# Design review: a minibinder against an ArnR1-like winged helix-turn-helix protein

The starting design is an 82-residue minibinder that lays its first and third helices against a largely helical surface of its target, an ArnR1-like winged helix-turn-helix domain-containing protein from Thermoproteota. All structures and binding outcomes here are computed predictions, and none comes from an assay.

Target sequence: MDGMPSRRRSRARIVYEILSTLSREGSMPPTRLSYVARMPYDRFAPLLEQLAEKGLVEMYEENGRRRVRITREGLKALRELSAALQVLQKLGLDEY

Starting design: PSPDERTYERLAAELIGEVAEFIDLVEAGKLSSEYLNEQMDKSVPRAYRLTRKNLKPDNADRLHKMFVEAIQFFKVLLRIIQ

The predicted pose of the binder on its target:
Amino acid sequence: MDGMPSRRRSRARIVYEILSTLSREGSMPPTRLSYVARMPYDRFAPLLEQLAEKGLVEMYEENGRRRVRITREGLKALRELSAALQVLQKLGLDEY
Amino acid sequence: PSPDERTYERLAAELIGEVAEFIDLVEAGKLSSEYLNEQMDKSVPRAYRLTRKNLKPDNADRLHKMFVEAIQFFKVLLRIIQ
């Protein structure tokens, strides 16, 4: 244990929370999604762009408003990430 | 617990610590994915030898499988976040 506060979420946990939320909700505006990530939007936007670049989410417009949805590749990554986080939890590494 | 189980627990803590170090390196973002994959690939046969040398076959297999699974998870992390 490195003695750091246990409250800090890893990037992997943040991505898991984003993809899991989109899987349950279908889609949502990027600004609402930044609330899920618990980040100011200007820090959140590069992460969202990276997820879109990797094909895990798709940004689109509906009735003139921007929305984000999870892709099929994102659902696969979500399942893989979920299984992987379970392994970390069993090993006592769930704070990373 | 038996001496073999105590050895299992000690080696598991060491191998888990290695996984934690890899995770820290990924989160820091200072090393290439290629380098990290190379280090992981070297760690798997080293862990195999370590477990086989120090544990009875059942516990050696169990611990090695755990480490291999953890390394595969780490590769998933690397692909997703780097």

On binder helix 1, I16, V19, A20 and I23 cover a hydrophobic patch formed by target L88, L91, L93 and Y96, while binder E27 meets target S10 and R11. Helix 3 runs along the target's last helix, with binder M66 on target L91, E69 on target V87, F73 on target A84, L85 and L88, V76 on target E80, and I80 on target L81. Binder L77 and I81 reach target A12 and R11 respectively, and binder R79 forms a salt bridge with target E80. Every swap below is in the binder, and the starting design is the first lead.

## M66K, R79H and I81M

The first candidate combines M66K, R79H and I81M, and the result is a large predicted loss. In the lead, M66 rests on target L91, I81 rests on target R11, and R79 adds a backbone hydrogen bond to target K54 to its salt bridge. The candidate cannot be placed reliably. A charge beside a leucine and a weakened ion pair are plausible causes, but the swaps cannot be separated.

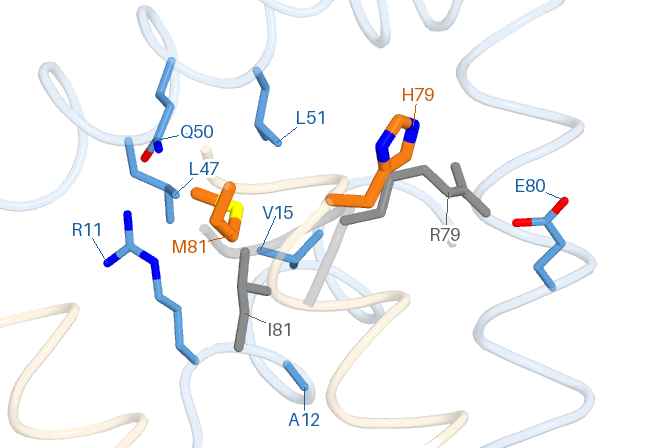
I81M and R79H, with old side chains gray, new ones orange, and target residues including R11, V15, Q50 and E80 blue. These views use one predicted model apiece and draw its polar contacts as dashes; the discussion ignores those that don't recur across predictions.

## L77F

L77F alone brings a predicted loss. The leucine lies against target A12, and with phenylalanine the binder's placement becomes uncertain. Both side chains are hydrophobic, so the trouble is probably the size or shape of the ring.

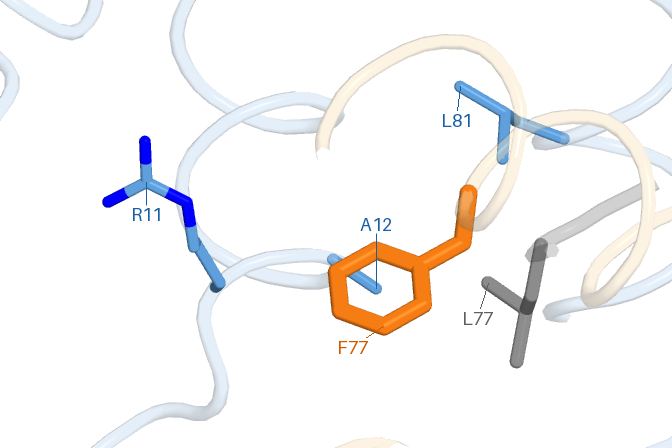
L77F beside target R11, A12 and L81.

## V19R and A20V

Pairing V19R with A20V gives a large predicted loss. V19 originally contacts target L93 and A20 contacts target Y96, but the candidate yields no dependable arrangement. Arginine may bring charge into a nonpolar patch, valine may crowd it, or both.

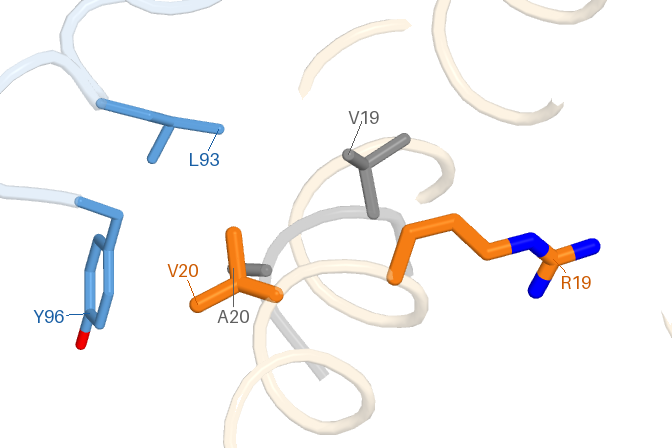
A20V and V19R near target L93 and Y96.

## A20G and F73A

Pairing A20G with F73A gives a large predicted gain, and this candidate becomes the current lead. G20 gives up the contact with target Y96. A73 keeps target A84 and trades target L85 and L88 for V87. Nearby, I23 picks up target L93, F74 target L88 and V76 target A84, while L77 leaves target A12.

Removing bulk may let both helices settle into a better fit, although neither swap can take the credit alone.

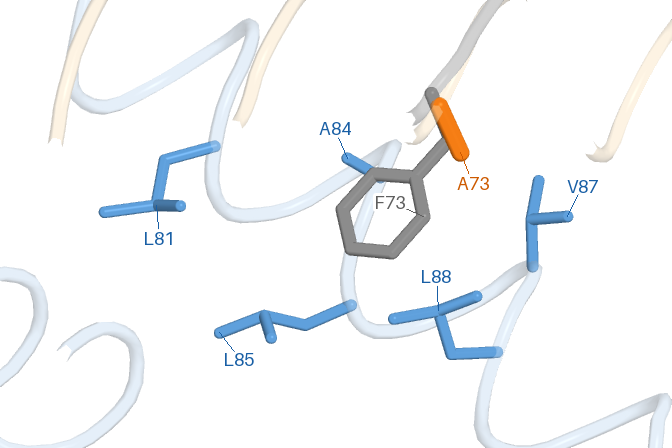
F73A among target L81, A84, L85, V87 and L88.

## V19E, I23V and L77E

A large predicted loss follows from V19E, I23V and L77E. In the current lead, V19 grazes target L93, I23 sits against target L93 and Y96, and L77 also meets that tyrosine. The candidate's contacts cannot be established. Burying glutamates is generally costly, and valine has less reach than isoleucine, so any of these swaps could contribute.

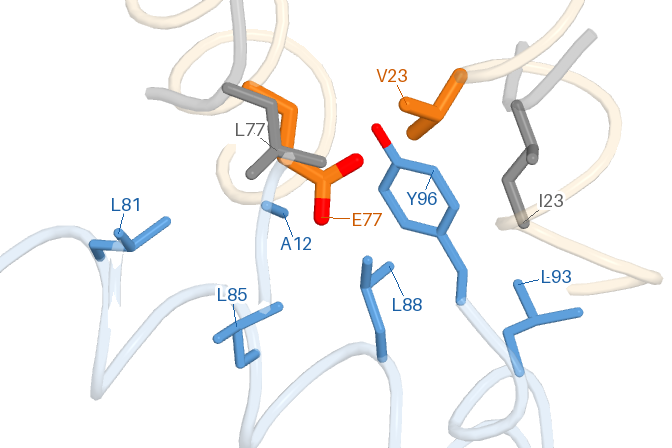
L77E and I23V, with the variant laid onto the earlier design's pose, near target A12, L88, L93 and Y96.

## I16V

With I16V, predicted binding is essentially unchanged, and the lead stays. Isoleucine touches target L91 and L93, whereas valine reaches only the latter. E27 gains target S10, A73 gains target L88 and L77 regains target A12, while F74 loses target L88. The isoleucine's extra carbon appears dispensable.

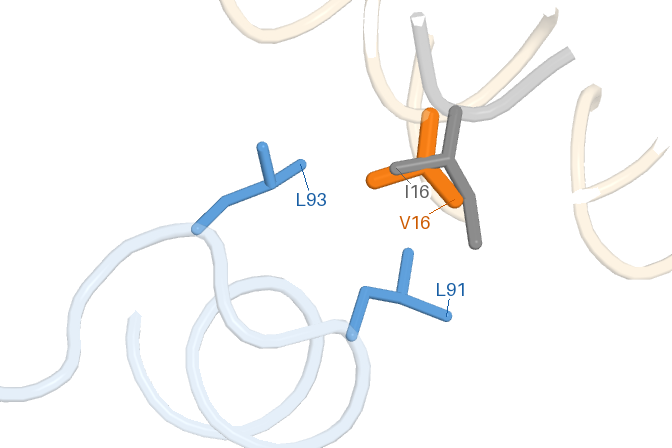
I16V beside target L91 and L93.

## A70K, A73W and L78Y

Together, A70K, A73W and L78Y produce a large predicted loss. Beforehand, A70 lightly brushes target V87 and L91, A73 fits against target A84 and V87, and L78 has no consistent partner. Afterwards no trustworthy pose emerges. Tryptophan or lysine may be too large for where the helices meet, though the tyrosine cannot be ruled out.

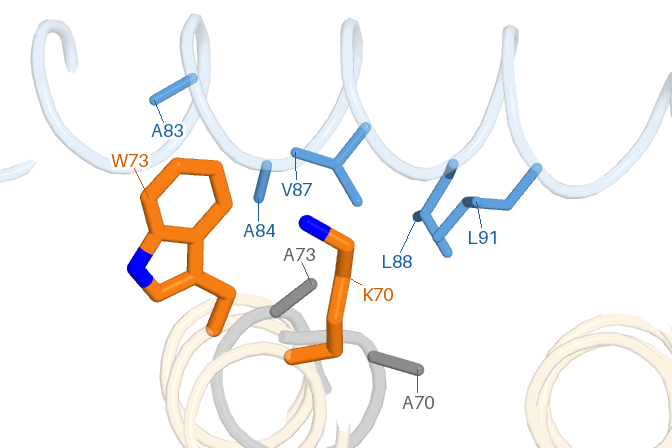
A73W and A70K facing target A83, A84, V87, L88 and L91.

## A12R, I16V and A73Q

The combination of A12R, I16V and A73Q earns a predicted gain, and all three are carried into the current lead. Binder A12 has no lasting contact, but arginine just reaches target K90 and L91. V16 holds target L91 and L93, and Q73 retains target A84 and V87. E27 adds contact with target S10 and a hydrogen bond to the backbone of target R11. L77 recovers target A12, while F74 loses target L88 and V76 loses target A84.

Because I16V alone is neutral, the arginine, the glutamine or both are the likelier source. Each offers a flexible hydrocarbon stem whose polar tip can stay in water.

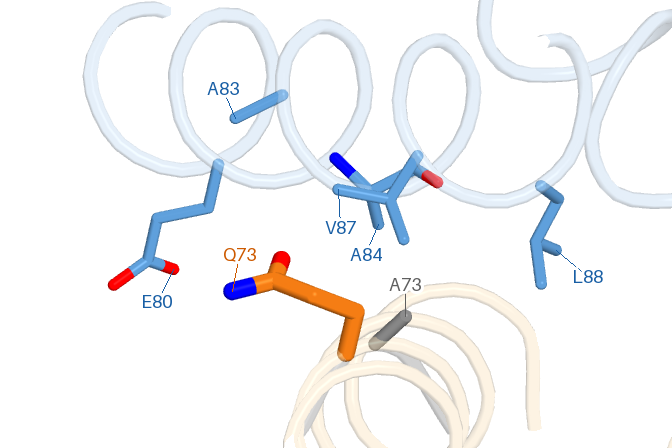
A73Q among target E80, A83, A84, V87 and L88.

## R12V

The single swap R12V causes a large predicted loss. The light contacts with target K90 and L91 disappear, although L77 gains target L85 and Q82 gains a backbone hydrogen bond to target K54. Such small changes hardly explain the size of the effect. Valine's short reach and its poorer fit to helical geometry may both matter.

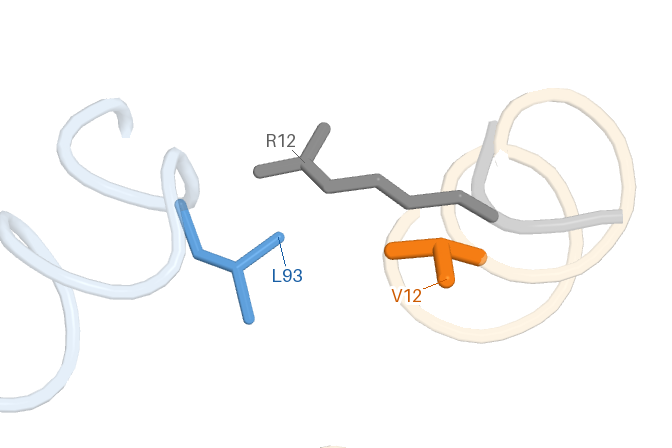
R12V near target L93, with the old binder laid onto the new pose.

## V76H

V76H leads to a large predicted loss. Valine nestles against target E80, while histidine finds no stable partner, and a new contact between L77 and target L85 does not compensate. The site seems to suit an aliphatic group that can lie along the carbons of the glutamate.

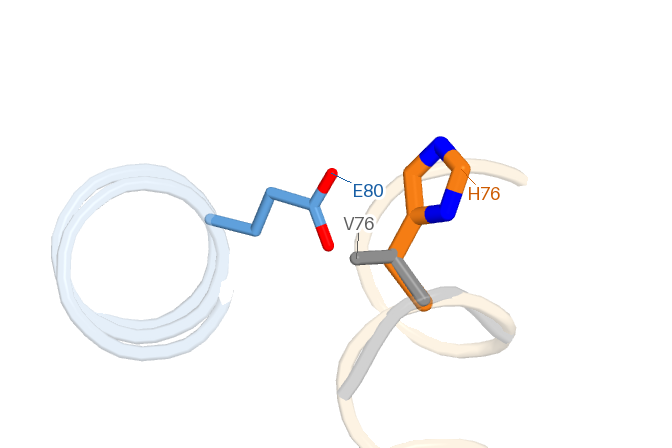
V76H beside target E80.

## R12K and V76I

Making R12K and V76I together leaves predicted binding about level, and neither is kept. Lysine still skims target L91, though no longer target K90, and isoleucine preserves the contact with target E80. Each retains its predecessor's chemistry, long and positive or branched and nonpolar, which probably explains the tolerance.

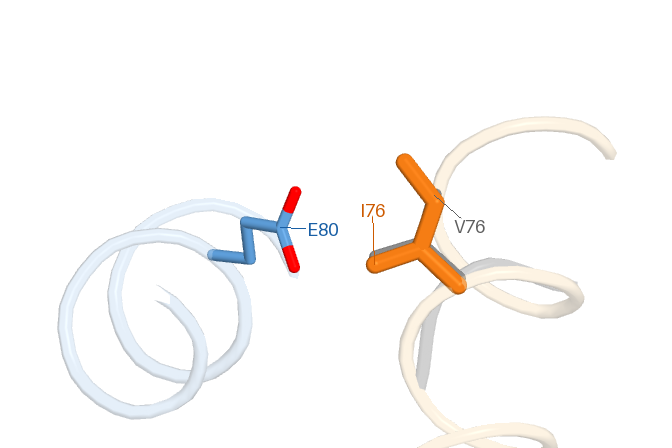
V76I next to target E80.

## R12Y, A28G and V76I

The candidate carrying R12Y, A28G and V76I shows a predicted loss. Tyrosine keeps the faint contacts with target K90 and L91, position 28 remains without a partner, and I76 still meets target E80. The contacts do not explain the result. Losing the positive charge or loosening helix 1 with glycine are possibilities.

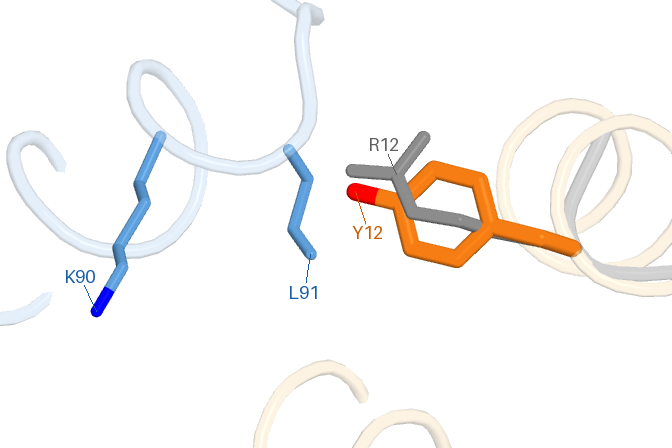
R12Y near target K90 and L91.

## P1D, A28S and Q73A

P1D, A28S and Q73A add up to a predicted loss. Positions 1 and 28 make no regular target contact before or after, and alanine meets target A84 and V87 as glutamine does. V76 gains target A84 and L77 gains target L85, but I80 loses target E80. This fits a preference for glutamine at 73 without isolating it.

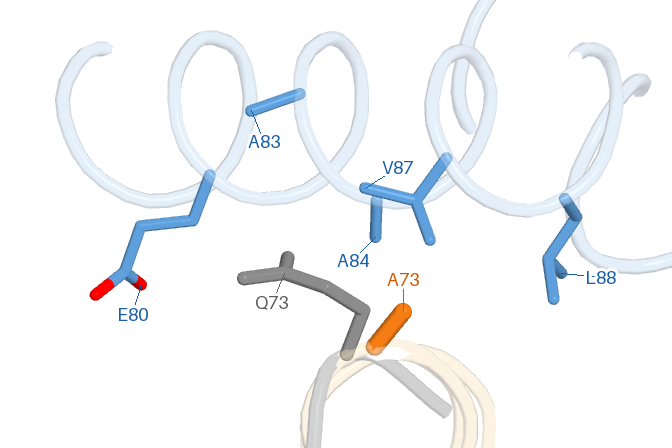
Q73A opposite target E80, A83, A84, V87 and L88.

## V19I

V19I makes no appreciable difference to predicted binding and is not adopted. Either side chain leans on target L93, and L77 gains target L85. There appears to be room for another carbon here, but little reward for it.

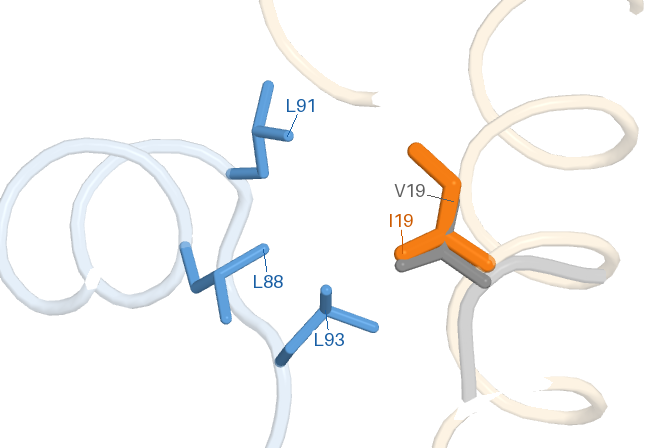
V19I beside target L88, L91 and L93.

## I80F and Q82S

Introducing I80F with Q82S results in a large predicted loss. Phenylalanine contacts target A77, E80 and L81, just as isoleucine does. Serine keeps the backbone hydrogen bond to target Q50 and adds one to target K54, but binder I81 loses target V15. The ring may nudge the end of helix 3 out of position, although the serine's share is unknown.

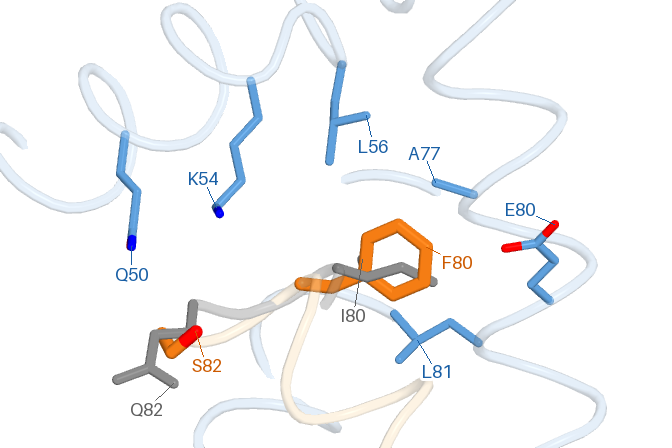
I80F and Q82S near target Q50, K54, A77, E80 and L81.

## G20I and A28Y

For G20I with A28Y, the outcome is a large predicted loss. Isoleucine turns glycine's marginal contact with target L93 into a firm one, position 28 still has no partner, and R12 gains a hydrogen bond to the backbone of target L91. The contacts alone would suggest the opposite result. Both candidates that enlarge position 20 fare badly, which hints at limited space, but each carries a second swap.

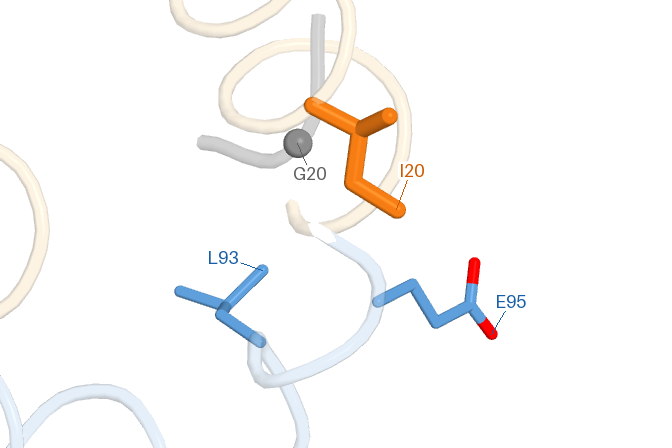
G20I beside target L93 and E95.

## F74V

F74V on its own delivers a predicted gain and joins the current lead. Both side chains only graze target L88, so the contact changes lie elsewhere. I23 and Q73 now engage target L88, and E27 gains a hydrogen bond to the backbone of target A12. Meanwhile L77 loses target A12 and L81, and I80 loses target E80. Removing the ring plausibly lets neighboring side chains close around target L88.

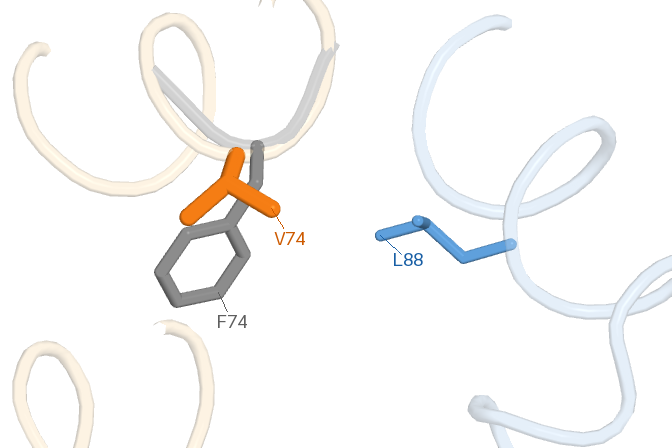
F74V next to target L88.

## The final design

The F74V candidate ranks best overall, with a large predicted gain over the start, from which it differs by A12R, I16V, A20G, F73Q and F74V.

Final sequence: PSPDERTYERLRAELVGEVGEFIDLVEAGKLSSEYLNEQMDKSVPRAYRLTRKNLKPDNADRLHKMFVEAIQQVKVLLRIIQ

Its interface is modelled with confidence, with a hydrophobic center and a cluster of polar contacts at one end.

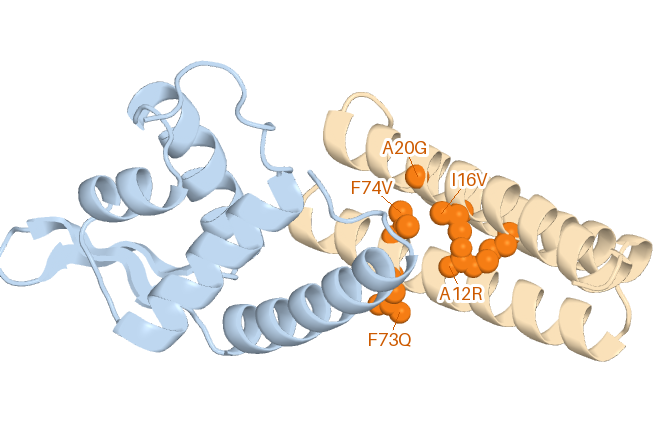
The whole final complex, with the target pale blue, the binder pale orange and side chains that differ from the start as orange spheres.

## What this target wants from a binder

The predictions favor aliphatic side chains of moderate size over the target's leucine patch. Binder V16, V19 and I23 cover target L93, I23 and L77 meet target L88, and M66 lies on target L91. Valine and isoleucine serve about equally at 16 and 19. Further along, binder 76 suits valine or isoleucine against target E80, I80 fits target A77 and L81, and I81 fits target R11, A12 and V15.

Around that core, the favored combination is glycine at binder 20, valine at 74 and glutamine at 73, which spans target A84, V87 and L88. Only the valine's benefit is shown in isolation. Binder 12 does best with a long, positive side chain.

The favored design also keeps its polar anchors. Binder E27 hydrogen bonds to the backbone of target R11 and A12, and binder R79 pairs with target E80. Backbone hydrogen bonds link R79 to target K54, I81 to target R11 and Q50, and Q82 to target Q50.

Single swaps argue against valine at binder 12, phenylalanine at 74 or 77, and histidine at 76. With less certainty, because the swaps come in groups, the predictions also disfavor charges at 19, 66, 70 and 77, branched residues at 20, and aromatic rings at 73 and 80.